User: The target is a DinB-like domain-containing protein from Chloroflexota.

Target sequence: MTPRTLHAKYQMLLEALDGTPRDLMRLTKRVDDVAALARPAPREWCIKDVIAHLAEVEVKFRARFVRMVEQDNPYEPLMRPDPTTHDLTKDVKELIDIFSAERATTVHYLRGLTHQQWLRTCMHETLGVTKLRRQVEILIGHDNEHLAQIVSIREFIEQQQA

Starting minibinder: MTTKEQFDIIDEKLVDIAEEISAKIAAGDPADDARIKELLKEYGKSLKDLGELLEAAKKSKKVTPEDVQFIKQEFEFSKFILFRFKLRANY

Folding the sequences together gives this model.
Amino acid sequence: MTPRTLHAKYQMLLEALDGTPRDLMRLTKRVDDVAALARPAPREWCIKDVIAHLAEVEVKFRARFVRMVEQDNPYEPLMRPDPTTHDLTKDVKELIDIFSAERATTVHYLRGLTHQQWLRTCMHETLGVTKLRRQVEILIGHDNEHLAQIVSIREFIEQQQA
Amino acid sequence: MTTKEQFDIIDEKLVDIAEEISAKIAAGDPADDARIKELLKEYGKSLKDLGELLEAAKKSKKVTPEDVQFIKQEFEFSKFILFRFKLRANY
């Protein structure tokens, strides 16, 4: 892999990260605040839960990235988000704004990194030694899983309204 | 031509196409833009070439397990990029 294509791939990762707040806004633009509390089943998340979770996970991933840059191969356990912290009294727009601000902070941090900093590693609990680039790719995959989850909840809401 | 040389050729094509799509999205081009659709088709063809290179590398005695894993990771990255572009094109 050439230095030019590797640099472009770092920029593609940053672009992908920047895209998730826009995708959330597009996916939820026709979902009112009552519908955003609908649960497909009693123990399943509503749209507000998913967005609050994304914001919580963002803070945790950014802290991991910082540790990976500042420490030598730090041990990184699996994340343990806490759904009891979700504030469902906030409307969807406010929840997206909170996530978007956290994502912007993460992207700003990553954009300032050198190639050597992108090569830094962690000892991940289940994956073993992984590079920062891999951890960023995992975060983007996490975004995609939850965007798909929001689409599924929307389909449930639409069936309820038919 | 070596596996590394074949990878670099395919990788350059994928990156060139992805950069053009990204530039058009950044310029505000619509999701149904005819050039974006054409570029997505070309990306898919080059991605298929990378998948075939990966399968050949898995069967080769001349390609190390480390190099197979590298190609696999870049194939998964390139599939991820296509998925993100298609998501934007359909919204």
């Amino acid at each position: 892999m050439t230095p030019r294509t590797l640099h472009a791939k770092y920029q593609m990762l940053l672009e992908a990260l920047d895209g998730t707040p826009r995708d959330l806004m597009r996916l939820t633009k026709r979902v009112d605040d009552v519908a955003a509390l609908a649960r497909p089943a009693p123990r399943e998340w509503c749209i507000k839960d998913v967005i609050a979770h994304l914001a919580e996970v963002e803070v945790k991933f950014r802290a991991r990235f910082v540790r990976m840059v500042e420490q030598d191969n730090p041990y990184e356990p699996l994340m343990r988000p806490d759904p009891t912290t979700h504030d469902l009294t906030k409307d969807v727009k406010e929840l997206i704004d909170i996530f978007s601000a956290e994502r912007a902070t993460t992207v700003h941090y990553l954009r300032g990194l050198t190639h050597q900093q992108w090569l830094r590693t962690c000892m991940h609990e289940t994956l073993g030694v992984t590079k920062l680039r891999r951890q960023v790719e995992i975060l983007i995959g996490h975004d995609n899983e939850h965007l798909a989850q929001i689409v599924s909840i929307r389909e449930f809401i639409e069936q309820q309204q038919a | 031509m070596t596996t590394k040389e074949q990878f670099d050729i395919i990788d350059e094509k994928l990156v060139d196409i992805a950069e053009e799509i990204s530039a058009k999205i950044a310029a505000g081009d619509p999701a149904d833009d005819a050039r974006i659709k054409e570029l997505l088709k070309e990306y898919g063809k080059s991605l298929k070439d990378l998948g075939e290179l990966l399968e050949a590398a898995k069967k080769s005695k001349k390609v190390t397990p480390e190099d197979v894993q590298f190609i696999k990771q870049e194939f998964e990255f390139s599939k991820f990029i296509l998925f993100r572009f298609k998501l934007r094109a359909n919204y």

Reply: All structures and binding outcomes here are computed predictions, not measurements.

User: What happens with V15L and E19D in the binder's first helix?

Reply: V15 rests against the target's T5, K9 and M12, and E19 forms a salt bridge with target R4. Predicted affinity falls sharply, so the starting design remains the incumbent, the one each new design builds on. L15 keeps the same neighbours, but D19 loses R4, and the helix gives up contacts with target M1 and T5. Aspartate may be too short, or leucine may displace the helix; their effects cannot be separated.

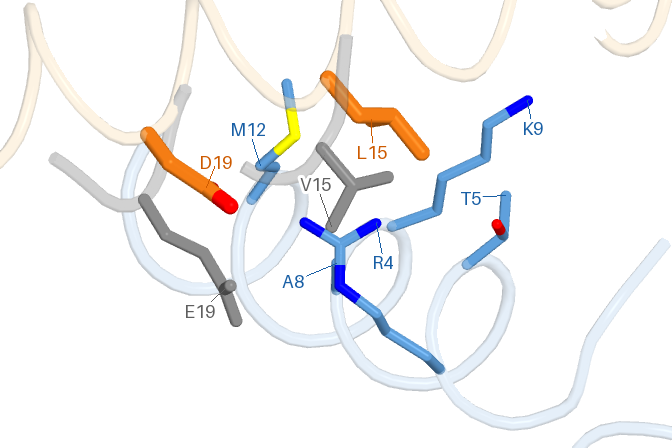
V15L and E19D near target R4, T5, K9 and M12, with old side chains gray, new ones orange and target residues blue. Dashes in these pictures mark polar contacts in a single prediction; the discussion ignores those that don't recur across predictions.

User: What about E74Y, in the binder's third helix?

Reply: E74 touches target M1 and makes salt bridges with target K9 and R133. The design is predicted to bind far more weakly. No reliable binding arrangement emerges, plausibly because neutral tyrosine cannot balance those positive charges.

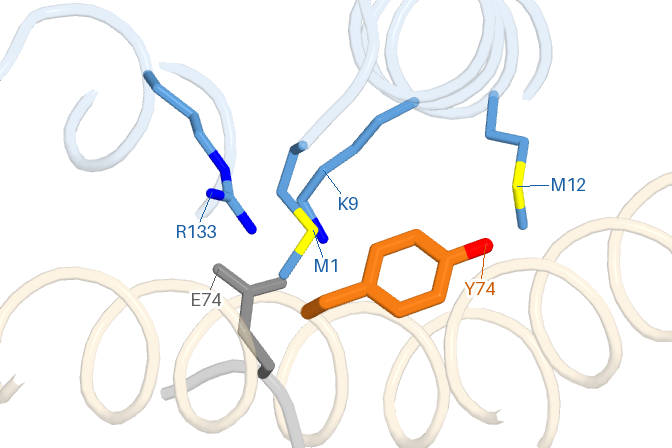
E74Y with target M1, K9, M12 and R133.

User: And a smaller residue there, E74V?

Reply: This replaces the same glutamate between target K9 and R133. It comes out far behind in the prediction, again with an uncertain placement. Since valine is compact, lost charge looks a likelier common cause than excess bulk.

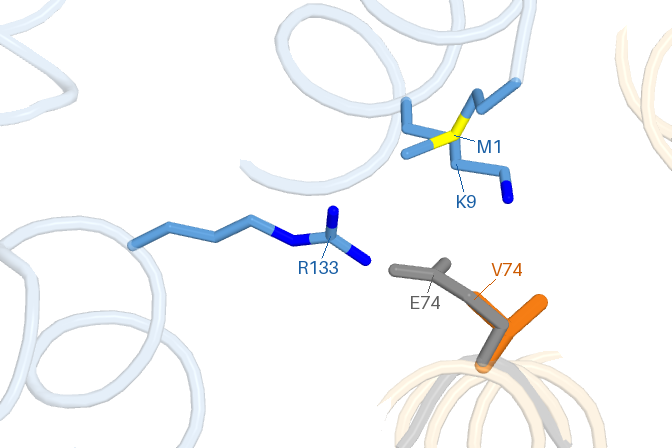
E74V overlaid on the earlier pose, beside target M1, K9 and R133.

User: What does Y91N do at the binder's C-terminus?

Reply: Y91 lies against target R26 and L27. Predicted affinity is essentially unchanged, and the incumbent stays. N91 trades that packing for a backbone hydrogen bond with R26, which suggests the ring is dispensable here.

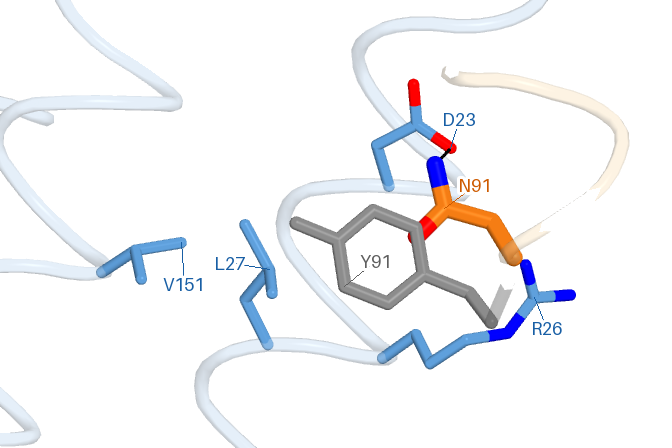
Y91N near target D23, R26, L27 and V151.

User: How does L87K with Y91I fare?

Reply: L87, late in the third helix, grazes target D23, R26 and L147, while Y91 leans on target R26 and L27. The modelled interface deteriorates badly. The binder's position is too uncertain for its contacts to be read. Lysine may be unwelcome beside positive R26 and nonpolar L147, but isoleucine could share the blame.

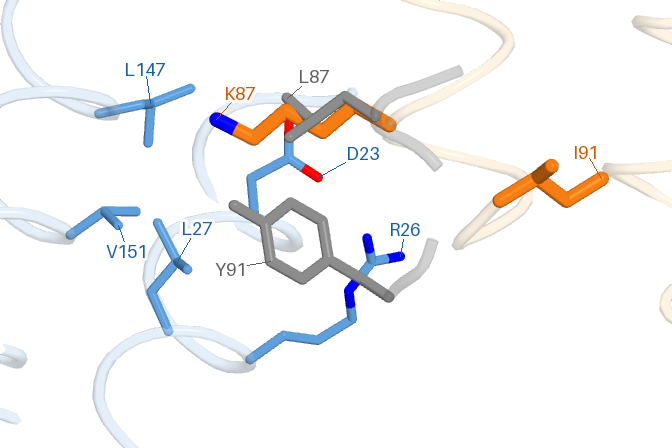
L87K and Y91I overlaid on the earlier pose, with target D23, R26, L27, L147 and V151.

User: And I81R with Y91Q?

Reply: I81, in the third helix, sits on target M12, and Y91 on target R26 and L27. This pair is predicted to bind much worse. R81 still meets M12 and Q91 retains R26, but the L27 contact goes, as does binder R88's hydrogen bond to the backbone of target E15. Placing a charge against nonpolar methionine is a likely cost, though neither mutation is tested alone.

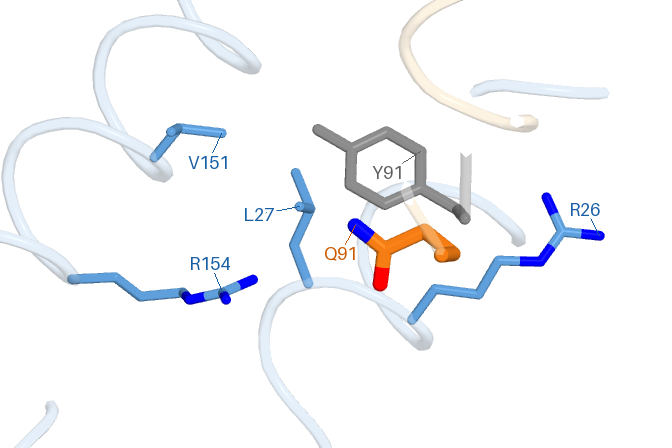
Y91Q beside target R26, L27, V151 and R154.

User: What about a small polar side chain at 74, E74S?

Reply: The glutamate being replaced reaches target M1, K9 and R133. Predicted affinity drops steeply. S74 only brushes K9, and binder A18 and S22 lose their respective contacts with target M12 and E15. Polarity alone seems no substitute for a negative charge on a long side chain.

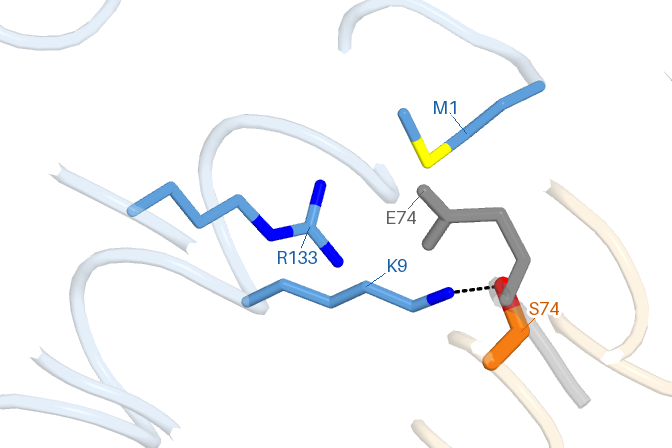
E74S with target M1, K9 and R133.

User: What do R84K and R88Y do in the third helix?

Reply: R84 forms a salt bridge with target D23 and hydrogen bonds to target N144 and the A16 backbone. R88 bonds to the backbone of target E15 but sits near the like-charged target R22. The design comes out ahead in the prediction and becomes the incumbent, so both mutations carry forward.

K84 keeps the D23 and A16 links, packs against A16, and bonds to target T20 in place of N144. Y88 lies along target R22 and R26, with a backbone hydrogen bond to R26. Binder L87 and Y91 also gain packing on target L147 and V151 respectively, though some is lost elsewhere. Replacing charge repulsion with a ring against the arginines probably helps, and lysine may fit its polar site better, but neither mutation can take sole credit.

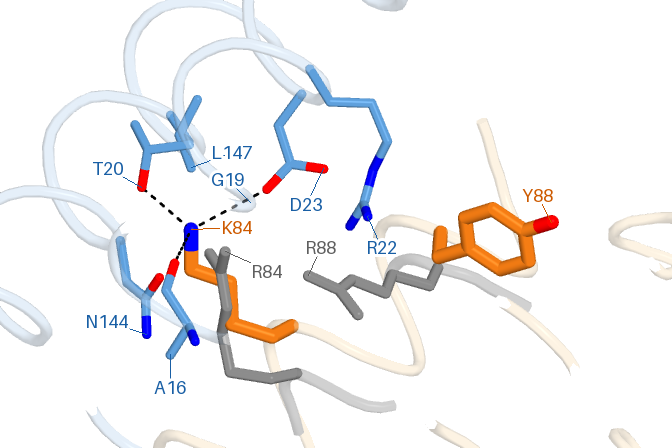
R84K and R88Y among target A16, T20, R22, D23 and N144.

User: On that incumbent, what about E74D with Y91L?

Reply: E74 still touches target M1 and bridges K9 and R133. Y91 now rests on target L27 and V151, with a backbone hydrogen bond to R26. The design is predicted to bind far more weakly. D74 holds only K9, and L91 makes just glancing contact. Aspartate preserves the charge but appears too short to span both partners, although Y91L may contribute to the loss.

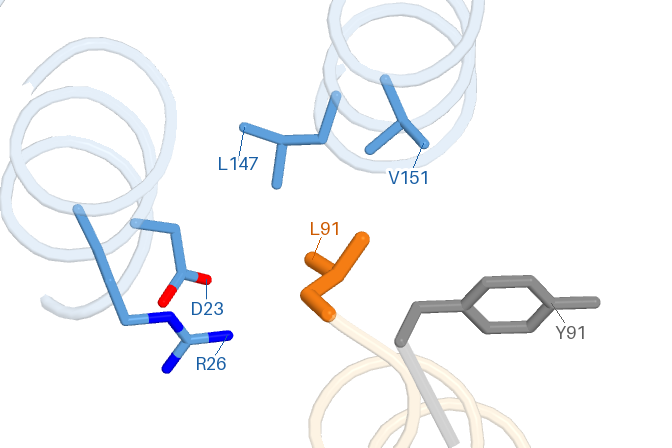
Y91L near target D23, R26, L147 and V151, with the old binder overlaid on the new pose.

User: How does K84Y compare?

Reply: K84 engages target A16, T20 and D23. Predicted affinity falls. Y84 still packs against A16, but the hydrogen bonds and salt bridge disappear. This site seems to favor a positive group that can donate hydrogen bonds and pair with D23.

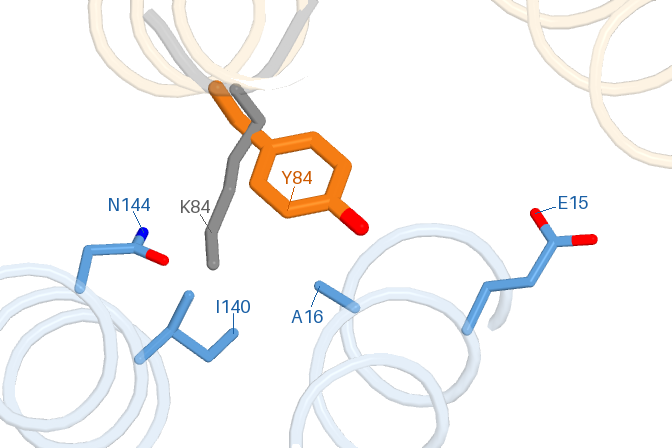
K84Y near target E15, A16, I140 and N144, with the old binder overlaid on the new pose.

User: And E74Y together with K84D?

Reply: E74 pairs with target K9 and R133, and K84 with target D23. The combination lands far behind in the prediction, with no dependable placement. It removes the complementary charge at both sites, and D84 would presumably repel D23. Still, E74Y alone has a similar effect on the starting design, so the aspartate's share is unknown.

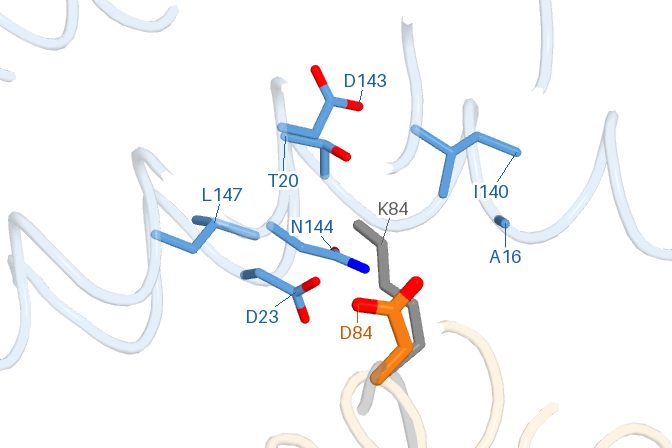
K84D overlaid on the earlier pose, near target A16, T20, D23, D143 and N144.

User: What does E74W do?

Reply: It replaces the glutamate contacting target M1, K9 and R133. The modelled interface deteriorates severely. W74 packs against all of them and target L6 too, yet makes no salt bridge. Broader contact apparently cannot repay the lost charge pairing.

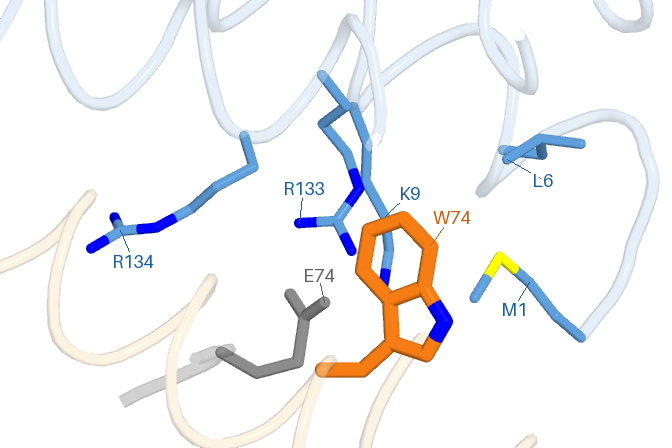
E74W with target M1, L6, K9, R133 and R134.

User: What about L87A?

Reply: In the incumbent, L87 nestles against target D23 and L147. The design is predicted to bind worse. A87 has no lasting target contact, and binder K84 loses its bond to the backbone of target A16. Leucine's length probably fills a gap and steadies this end of the helix.

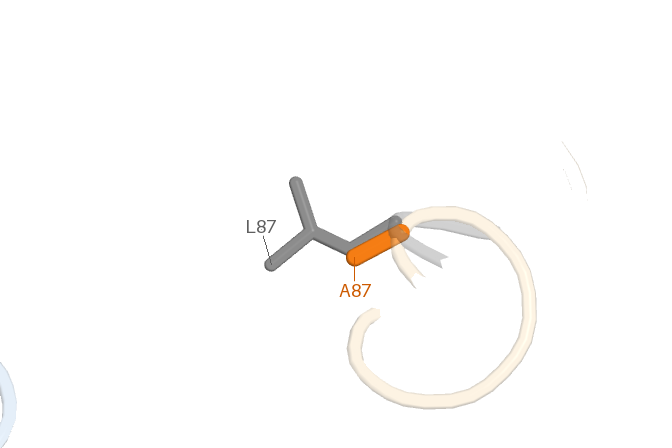
L87A, with the old binder overlaid on the new pose.

User: How does E74Y alone behave with binder K84 and Y88 in place?

Reply: E74 has the same salt bridges to target K9 and R133 as at the start. Predicted affinity plunges, and the binder has no trustworthy placement. The mutations farther along the helix do not appear to relieve the need for this glutamate.

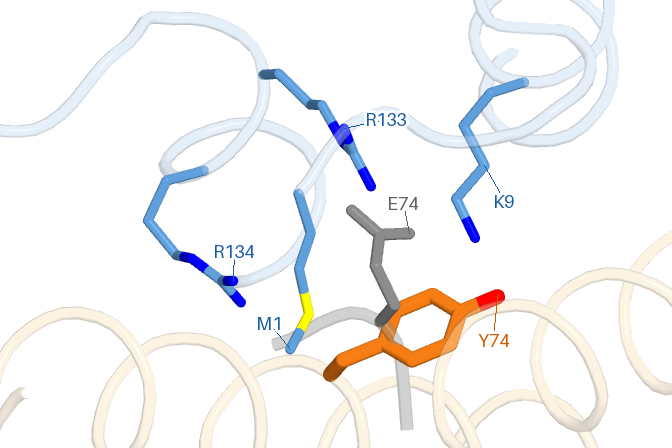
E74Y beside target M1, K9, R133 and R134.

User: And S78N?

Reply: S78, in the third helix, has no consistent contact with the target. The design is predicted to bind more tightly and becomes the incumbent, carrying N78 forward. The asparagine makes no consistent contact either. Elsewhere, binder F83 gains packing on target A148, while binder E74 loses it on target M1. These shifts do not clearly explain the gain.

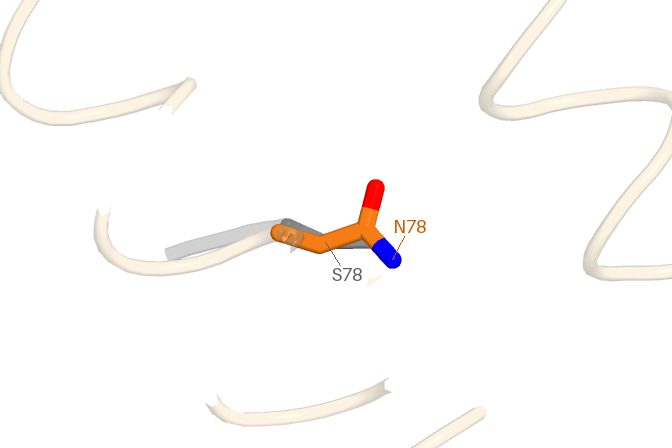
The binder's S78N mutation in close-up.

User: What happens with Q73Y and I81F?

Reply: Q73, also in the third helix, skims target R134 and E137, and I81 touches target M12. The prediction comes out about level, so neither mutation is kept. Y73 settles on R134 and F81 spreads across target M12, L13 and A16, while binder Y88 loses target R22. The nonpolar patch seems to accommodate a ring, but gains and losses may cancel.

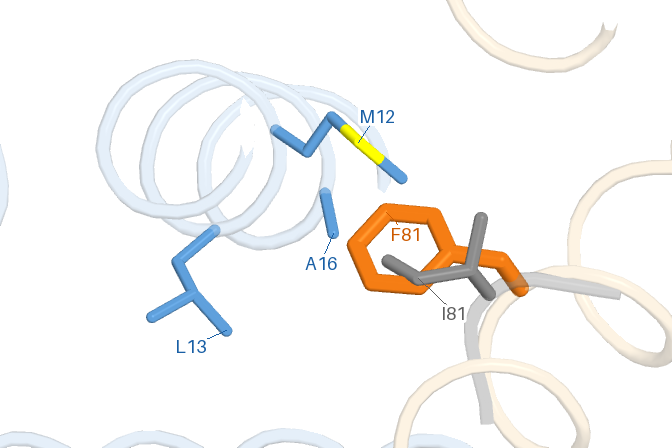
I81F against target M12, L13 and A16.

User: How about Y91R?

Reply: Y91 contacts target L27 and V151 and has a backbone hydrogen bond to target R26. This design comes out behind in the prediction. R91 only packs against R26. Since asparagine sheds tyrosine's packing without evident cost in the starting design, the added positive charge near target R26 and R154 may be the problem.

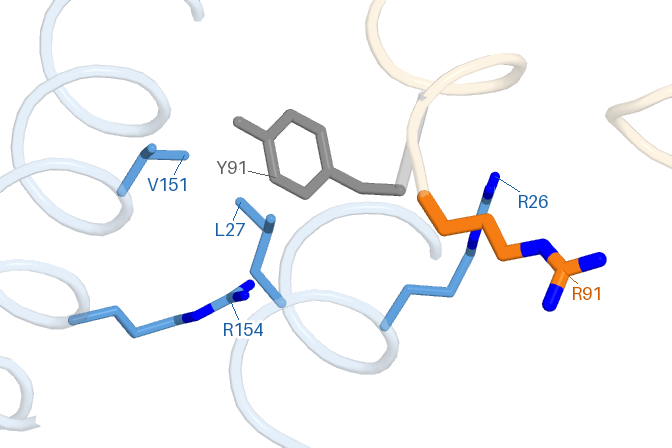
Y91R near target R26, L27, V151 and R154.

User: And S60N?

Reply: S60 sits in a binder loop with no persistent target contact. Predicted affinity holds steady, and the incumbent stays. N60 does not engage the target either, which probably explains the indifference.

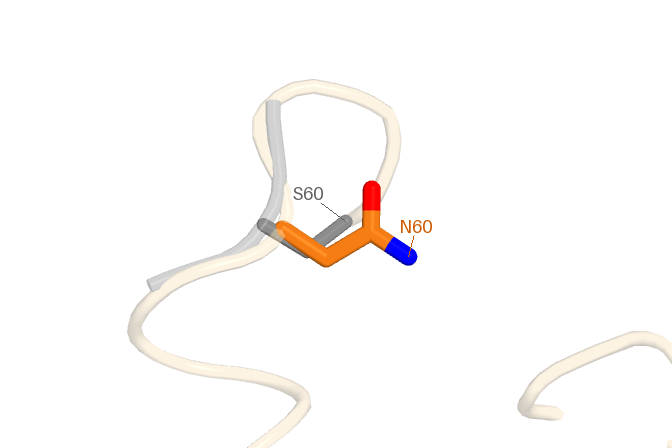
The binder's S60N mutation in close-up.

User: Which design is best overall, and what does this target want?

Reply: The design carrying S78N, R84K and R88Y is predicted to bind far better than the start, with a confidently modelled interface.

Final sequence: MTTKEQFDIIDEKLVDIAEEISAKIAAGDPADDARIKELLKEYGKSLKDLGELLEAAKKSKKVTPEDVQFIKQEFEFNKFILFKFKLYANY

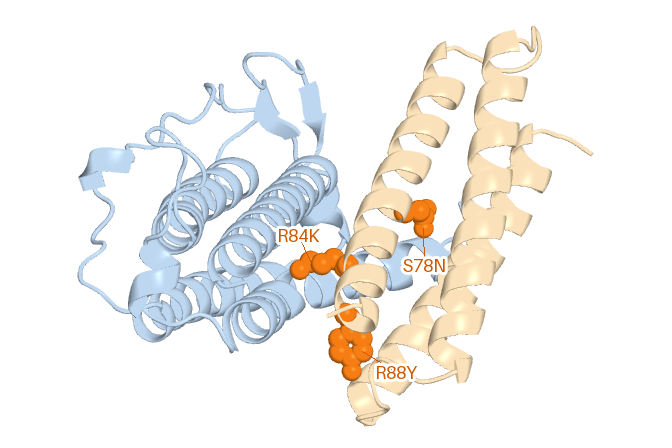
The final complex, with the target pale blue, the binder pale orange, and the S78N, R84K and R88Y side chains as orange spheres.

The predictions favor matched charges flanking a nonpolar centre on the binder's third helix. The clearest preference is glutamate at 74, reaching both target K9 and R133. Position 84 suits a positive side chain facing target D23, with lysine also bonding to target A16 and T20. Between them, binder F77 and I81 cover the patch around target M12, while binder F80 and F83 meet the target helix around N144. Farther along, leucine at 87 packs on target L147, and tyrosine at 88, favored together with K84, lies against target R22 and R26. Asparagine is preferred at 78 for unclear reasons.

On the binder's first helix, acidic D11 pairs with target K9, and E12, D16 and E19 with target R4, though none is tested individually.

The predictions argue against replacing binder E74, removing the positive charge at 84 or trimming L87 to alanine. They also disfavor arginine at 91 and, less certainly because those mutations come in pairs, positive charges at 81 and 87. Extra packing does not by itself raise predicted affinity, especially when it costs a salt bridge.